# Reading the interface between a minibinder and a helix-turn-helix protein

The target is a helix-turn-helix protein, or possibly one domain of it: MSEGQAEKQERAQGEAGESRGALGGGGSGGGGSGGGGSAVGGGGGGRGAGGGSVRLDGGLLRALAHPMRNRIVGLLRVYGPQTATTLAGRLGVNTGATSYHLRQLADAGLVVEDADRGNARDRWWKAAHQGTEFDAAEMLQSEPELALGFLHGIGQTYAENMFRAIDEWQTLEPEWREATLLSDYVFHLTAAELKAMMTEVTAVLDKYRADLTAPMPEGASQVSVQLQAYRRDLG

The starting binder is a 73-residue minibinder: NYKRYYFIGMIIILADLADDVINKDGSDEDYEVVLEELEELLEELDDAGDKELYKEAYKIKEEFKEKYEEAKQ

Modelled complex:
Amino acid sequence: MSEGQAEKQERAQGEAGESRGALGGGGSGGGGSGGGGSAVGGGGGGRGAGGGSVRLDGGLLRALAHPMRNRIVGLLRVYGPQTATTLAGRLGVNTGATSYHLRQLADAGLVVEDADRGNARDRWWKAAHQGTEFDAAEMLQSEPELALGFLHGIGQTYAENMFRAIDEWQTLEPEWREATLLSDYVFHLTAAELKAMMTEVTAVLDKYRADLTAPMPEGASQVSVQLQAYRRDLG
Amino acid sequence: NYKRYYFIGMIIILADLADDVINKDGSDEDYEVVLEELEELLEELDDAGDKELYKEAYKIKEEFKEKYEEAKQ
């Protein structure tokens, strides 16, 4: 039974270009360990890696609002199946903490055991879904304090990753230093124009989407692109 | 303050986890994970100088410890 799945996974990897996550606002970046995918952001991977996206309701928000849980799901989406021990190593925490949060995520339906790899001593986990849809307006209406806490947590993660990238800028090879960008823009737009502009930006990013579980191409690195677009106080 | 919203969210989450440990017969290991996270939150709140949220989180921690000790007896 397990052996037939190796052939399926090989074929599914060839379709990676068809997958995209749906992100309706402040997605979470992968934890500070190198900018993996986000539990709230669009997933990488094709159809062969667990079913599509799940909509974030109040129960799932409670499960994902915990920073470690969000990072665990993100890592599983980017790197594929992991154990509590390998996740603990990637996160810089103890295995008891990751084991606990994996069980809580499993109870919420956000991770499942990977039966193809498990044994009596090692339990392997994989993400149940490729991505998570988050409707900020809906969640801020129904559970405002939790949703605000979640969004502030994501913002803090984005800032930490940006500062790490700044700290490491001078250690980059010249071609990577030249390609690295920190920019901001100020526009005078209507809400409709802002939405239209962000749709165009997302379409450009989708052209570069890859199966993150596939082997990295020669000369490539993981690259983070963070987007925050919001109305400013003109005060 | 953007950190204050984050702290409120963490209080809600950790209170739920503490209740789950008590009400679902959580293991000693589960208890220790949640207790450690409550203690970390208290350190962050103390560093931020947020006395109001510190008192709230501290109450949750102390009630959690008391309920867990009673459940073990």

The binder meets the target mainly through two helices. Helix 1 and the loop before it lie against target residues R62 to P67 and a helical stretch running from E145 past H152. Helix 2 faces target residues A97, Y100, H101 and R103, and also reaches the target's loop residue H66.

Every structure and every change in binding here is computed, not measured. Each step makes a few swaps in the parent sequence, meaning the best binder so far, and is judged against it.

## Along helix 1 and across to helix 2

Step 1 is M10→L + D16→W + L17→W. Binder M10 rests on target P67, D16 forms a salt bridge with target R62, and L17 grazes target H66, R69, Y100 and H101. What is your verdict on predicted binding: tighter, looser or the same?

Prediction: Much looser, so the parent sequence stays. No reliable bound structure emerges. Losing a charge pair while crowding in two bulky rings is a plausible cause, though the swaps cannot be judged separately.

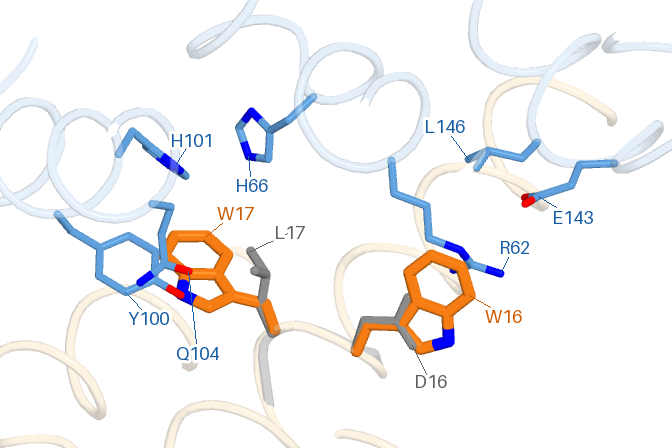
L17→W and D16→W are laid onto the parent's pose near target R62, H66 and Y100, with old side chains gray, new ones orange and target residues blue. Only one of the repeated predictions is pictured each time, with dashes for its possible hydrogen bonds; some don't hold up in repeat predictions, and the text doesn't count them.

Step 2 is Y5→L + D30→Q. Binder Y5 lies against target L148 and H152, while D30 touches target Y100 and pairs with R103. With these swaps, would the modelled binder hold on more firmly?

Prediction: No, far less firmly, and both are dropped. The binder's placement becomes uncertain. Neutral glutamine cannot form the salt bridge, which may matter, but the smaller side chain at position 5 could share the blame.

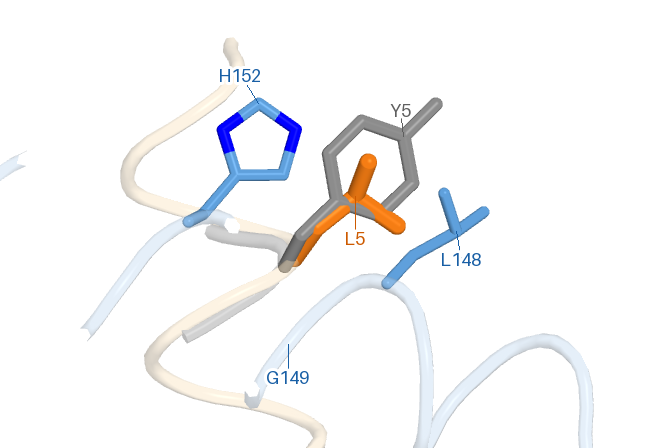
Y5→L is shown beside target L148, G149 and H152.

Step 3 is Y2→Q + Y5→D + D16→Q. Binder Y2 and Y5 both touch target H152, Y5 also meets L148, and D16 pairs with target R62. Tell me whether this variant gains or loses predicted affinity.

Prediction: It loses affinity and is set aside. Binder Q2 still touches target H152, but D5 keeps only L148, and Q16 hardly reaches R62. Thinner packing and the missing salt bridge probably both contribute.

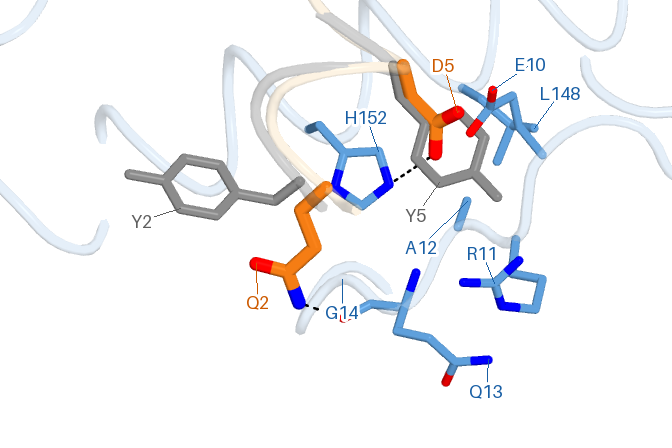
Y5→D and Y2→Q appear near target L148 and H152, with the old binder laid onto the new pose.

## The first turns of helix 1 and their surroundings

Step 4 is Y5→P + Y6→F. Binder Y5 covers target L148 and H152, and Y6 sits against target P67 and G153. How would you describe the predicted impact on binding?

Prediction: Positive, most likely, and this variant becomes the parent sequence. Both new residues keep the same partners, so the contacts alone do not explain the gain. Proline is well suited to the start of a helix, and phenylalanine may fit a nonpolar patch better for lacking tyrosine's hydroxyl.

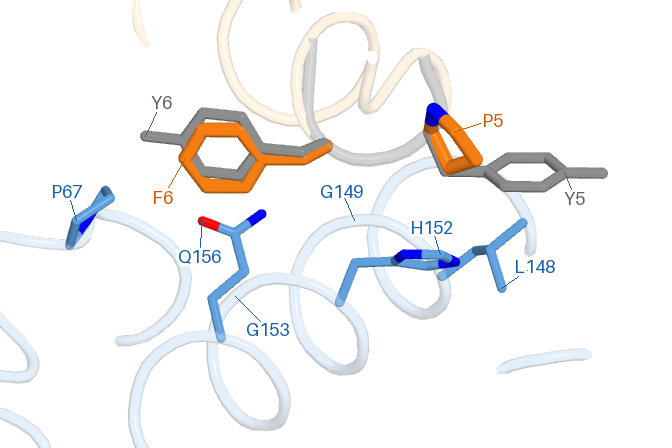
Y6→F and Y5→P are shown with target P67, L148, H152 and G153.

Step 5 is L14→A + E29→M. Binder L14 only brushes target H66, and E29 has no lasting contact with the target. Do you expect tighter, looser or the same binding?

Prediction: About the same, so the parent sequence stands. The binder shifts its position, and neither A14 nor M29 settles against the target. These side chains apparently contribute little here.

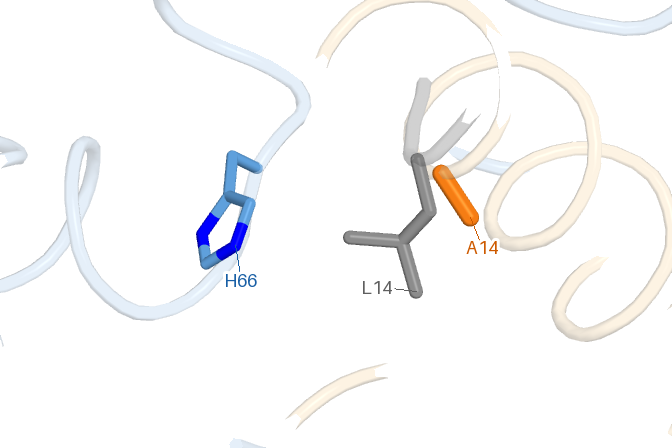
L14→A is shown next to target H66.

Step 6 is F6→A + V33→A. Binder F6 leans on target P67 and G153, and V33 on target A97 and Y100. Would the binder be expected to grip more firmly this way?

Prediction: No, far less firmly, and neither swap is kept. The complex cannot be modelled with confidence. Alanine likely leaves gaps under both helices, though their separate costs are unknown.

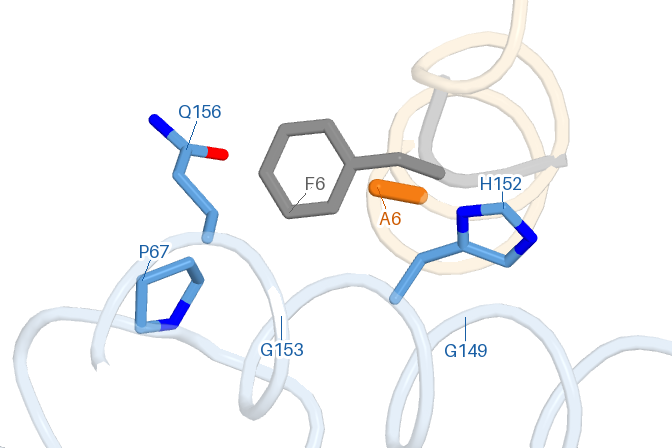
F6→A is shown facing target P67, G149 and G153.

Step 7 is G9→M + E44→Q + Y58→L. Binder G9 lightly touches target E145 and L146, while E44 in helix 2 and Y58 in helix 3 make no regular target contact. Does predicted affinity rise or fall?

Prediction: It rises, and all three swaps enter the parent sequence. Binder M9 nestles against target L146, G149 and F150, while Q44 and L58 stay off the interface. Binder Y2 gains target Q156, K3 gains H152, and I13 loses L146. Methionine filling space that glycine leaves empty is the likeliest explanation, although it is not tested alone.

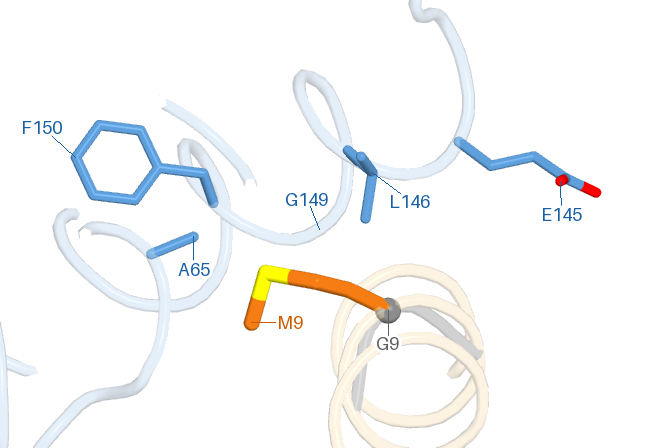
G9→M is shown among target A65, L146, G149 and F150.

Step 8 is P5→Y + F6→Y, restoring the starting tyrosines. Binder P5 touches target L148 and H152, and F6 touches target P67 and G153. What impact on binding would you predict?

Prediction: Negative, most likely, so proline and phenylalanine stay. The binder moves, and although Y5 keeps the same partners, Y6 merely skims target P67 and G149. Binder Y2 replaces K3 on target H152, and I13 regains L146. The added hydroxyl may keep ring 6 from seating closely. As in step 4, the evidence favors P5 and F6 as a pair.

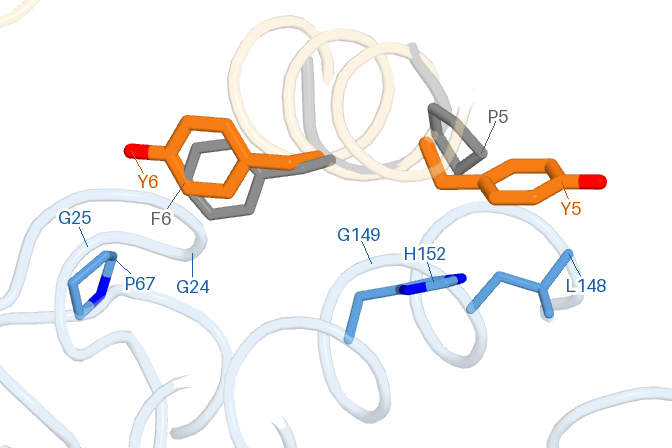
P5→Y and F6→Y appear near target P67, L148 and H152, with the old binder laid onto the new pose.

## The target's H66, P67 and H152 surfaces

Step 9 is P5→Y + I13→E + E37→Q. Binder P5 rests on target L148 and H152, I13 on target A65 and H66, and E37 hydrogen-bonds to target H66 and H101. Give a verdict on modelled binding: tighter, looser or the same?

Prediction: Much looser, and the parent sequence is unchanged. No dependable binding position is found. A charge at position 13 probably suits the surface by target A65 poorly, and glutamine may be a weaker partner for the histidines than glutamate.

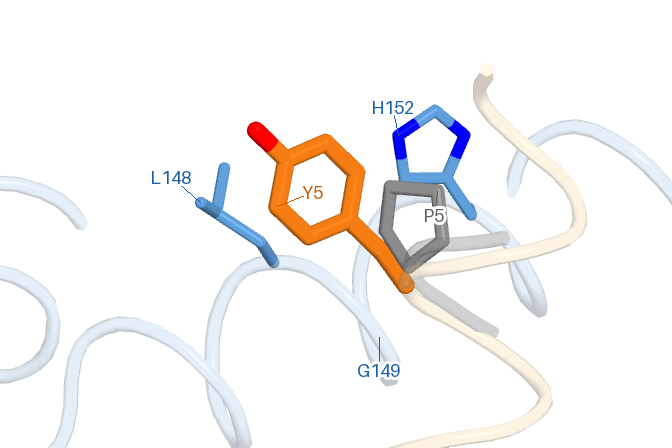
P5→Y is shown beside target L148, G149 and H152.

Step 10 is Y2→L + F6→L + I13→F. Binder Y2 touches target Q156, F6 meets target P67 and G153, and I13 meets target A65 and H66. Would these side chains give a firmer predicted hold?

Prediction: No, a far weaker one, and they are discarded. Where the binder sits is left unresolved. All three replacements are hydrophobic, so shape may be the problem: leucine lacks a flat ring, and phenylalanine may overfill position 13.

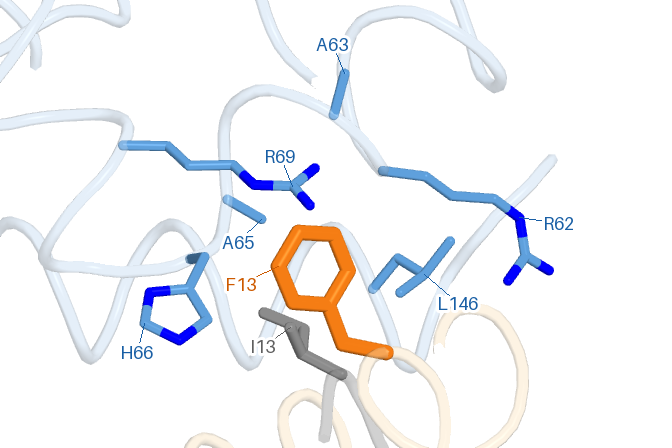
I13→F is shown with target R62, A65, H66 and L146.

Step 11 is K3→H + F6→S + M10→L. Binder K3 lies on target H152, F6 on target P67 and G153, and M10 on target P67. Tell me whether computed affinity is gained or lost.

Prediction: A great deal is lost, so the parent sequence remains. Binder H3 adds a hydrogen bond to target H152, L10 keeps P67, and M9 gains A65. However, binder S6 only grazes target G149 and H152, while Y2 loses Q156, P5 loses H152 and I12 loses E145. Removing ring 6 probably loosens the surrounding packing by more than a hydrogen bond can repay.

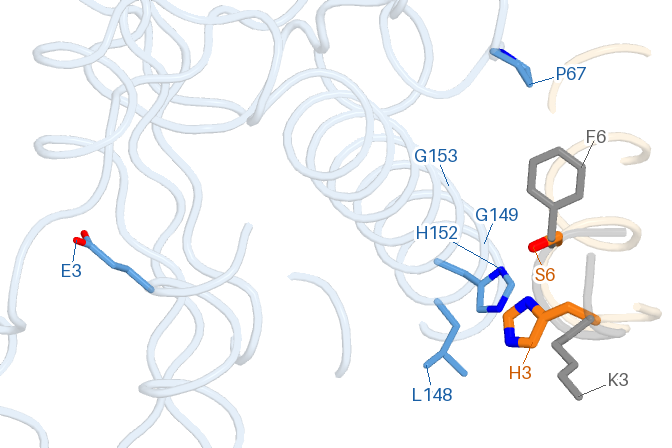
F6→S and K3→H are shown near target P67, G149, H152 and G153.

## The target's arginines, histidines and Y100

Step 12 is D16→H + D20→L. Binder D16 has its salt bridge to target R62, and D20 just reaches target Q104. How would you describe the expected effect on binding?

Prediction: Negative, most likely, and the aspartates stay. Binder H16 lies against target R62 without pairing charges, and L20 still only brushes Q104. Every variant lacking D16 fares worse, which suggests its charge matters, though it is never swapped alone.

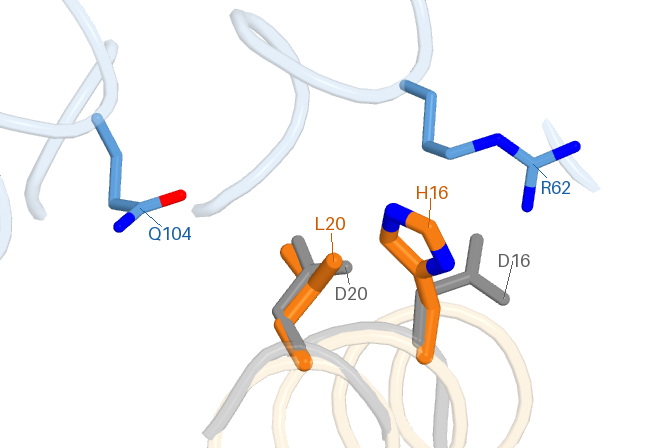
D16→H and D20→L are shown with target R62 and Q104.

Step 13 is P5→Q + E37→H. Binder P5 contacts target L148 and H152, and E37 hydrogen-bonds to target H66 and H101. Is predicted binding tighter, looser or the same?

Prediction: Much looser, so neither swap carries forward. The modelled complex is too uncertain to read contacts from. Losing either proline's rigid, nonpolar ring or glutamate's hydrogen-bonding carboxylate could be responsible.

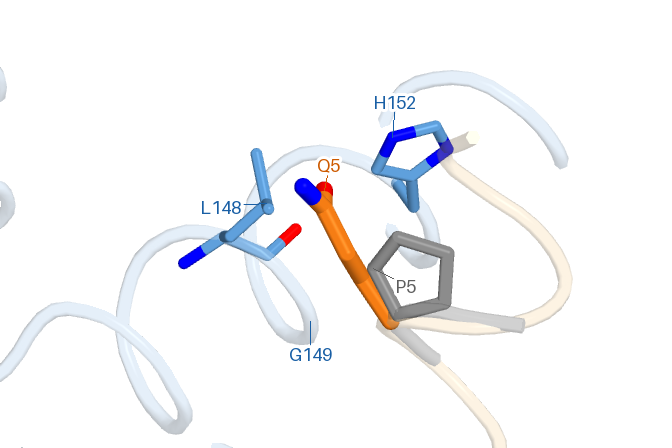
P5→Q is laid onto the parent's pose beside target L148, G149 and H152.

Step 14 is I13→L + E36→L. Binder I13 sits on target A65 and H66, and E36 makes glancing contact with target N94. Would the modelled binder hold the target more firmly?

Prediction: No, about as firmly as before, and the parent sequence is retained. Binder L13 keeps both partners and adds target R62 and L146, L17 settles on target Y100, and L36 has no stable contact. Position 13 seems to accept a similar aliphatic side chain, but extra contacts need not improve the prediction.

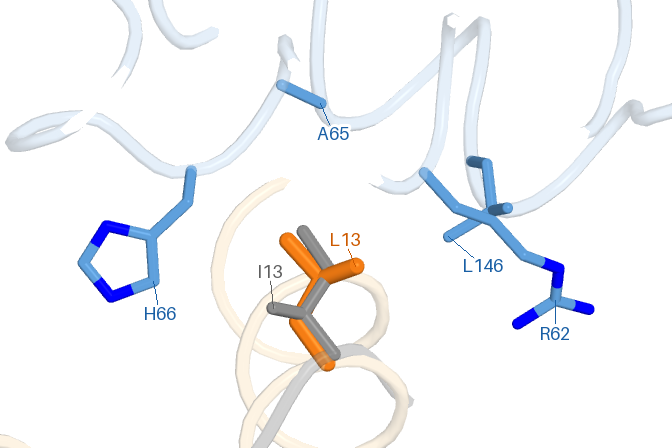
I13→L is shown among target R62, A65, H66 and L146.

Step 15 is D30→E + E37→H. Binder D30 touches target Y100 and pairs with R103, while E37 hydrogen-bonds to target H66 and H101. Does this variant gain or lose predicted affinity?

Prediction: It loses heavily and is dropped. Binder E30 preserves the contacts of D30, and M9 gains target A65. Binder H37 still bonds to target H101 but only rests against H66. That lost hydrogen bond is a suspect, consistent with steps 9 and 13, though the contacts hardly explain so large a fall.

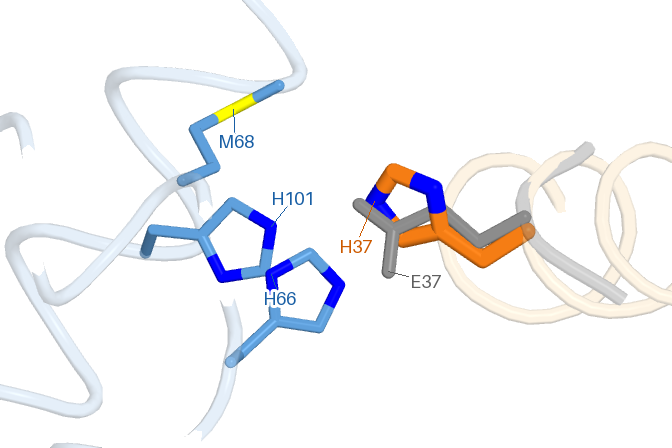
E37→H is shown with target H66, M68 and H101.

Step 16 is L17→D + I22→V. Binder L17 skims target H66, R69, Y100 and H101, and I22 makes no consistent target contact. What is the predicted impact on binding?

Prediction: Strongly positive, most likely, and the variant becomes the parent sequence. Binder D17 forms a salt bridge with target R69 and both hydrogen-bonds to and leans on Y100. Binder E29 gains target G96, while V22 stays off the interface. The aspartate probably drives the gain, offering this polar pocket a charged partner that neither leucine nor the tryptophan of step 1 can supply.

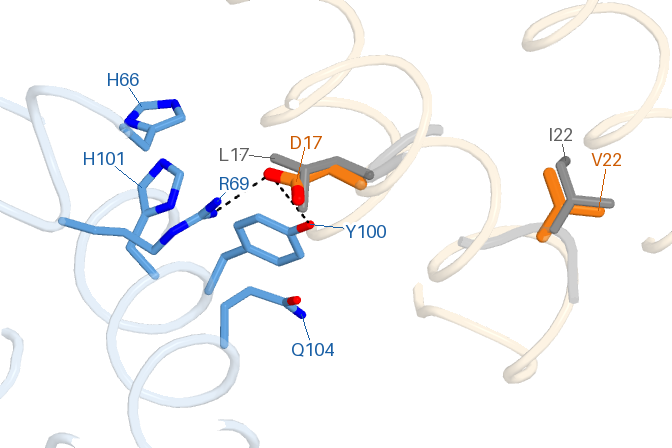
L17→D and I22→V are shown with target H66, R69, Y100, H101 and Q104.

## The whole interface

The best design overall comes from step 16: NYKRPFFIMMIIILADDADDVVNKDGSDEDYEVVLEELEELLEQLDDAGDKELYKEALKIKEEFKEKYEEAKQ

It carries Y5→P + Y6→F + G9→M + L17→D + I22→V + E44→Q + Y58→L. Its interface is modelled with confidence, and it is predicted to bind far better than the starting binder.

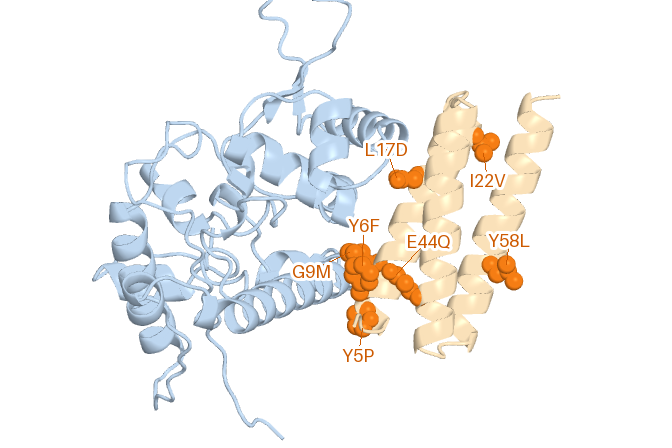
The final complex has the target in pale blue, the binder in pale orange, and side chains that differ from the start as orange spheres.

The predictions favor close nonpolar packing along the first part of helix 1. Binder P5 covers target L148 and H152, F6 lays a plain aromatic ring on P67 and G153, and M9 fills the space by A65, L146, G149 and F150. Binder M10 rests on target P67, and position 13 takes isoleucine or leucine against A65 and H66. On helix 2, binder V33 and V34 cover target Y100.

Beside this packing, the predictions favor acidic side chains matched to specific partners: binder D16 with target R62, D17 with R69 and Y100, D30 with R103, and E37 with H66 and H101.

They disfavor variants that shrink binder residue 6 or 33, put a charge or an aromatic ring at 13, or replace those acids, even with close relatives. Since swaps always come in groups, these preferences are inferences, firmest at binder positions 6, 16 and 37, where several different replacements point the same way.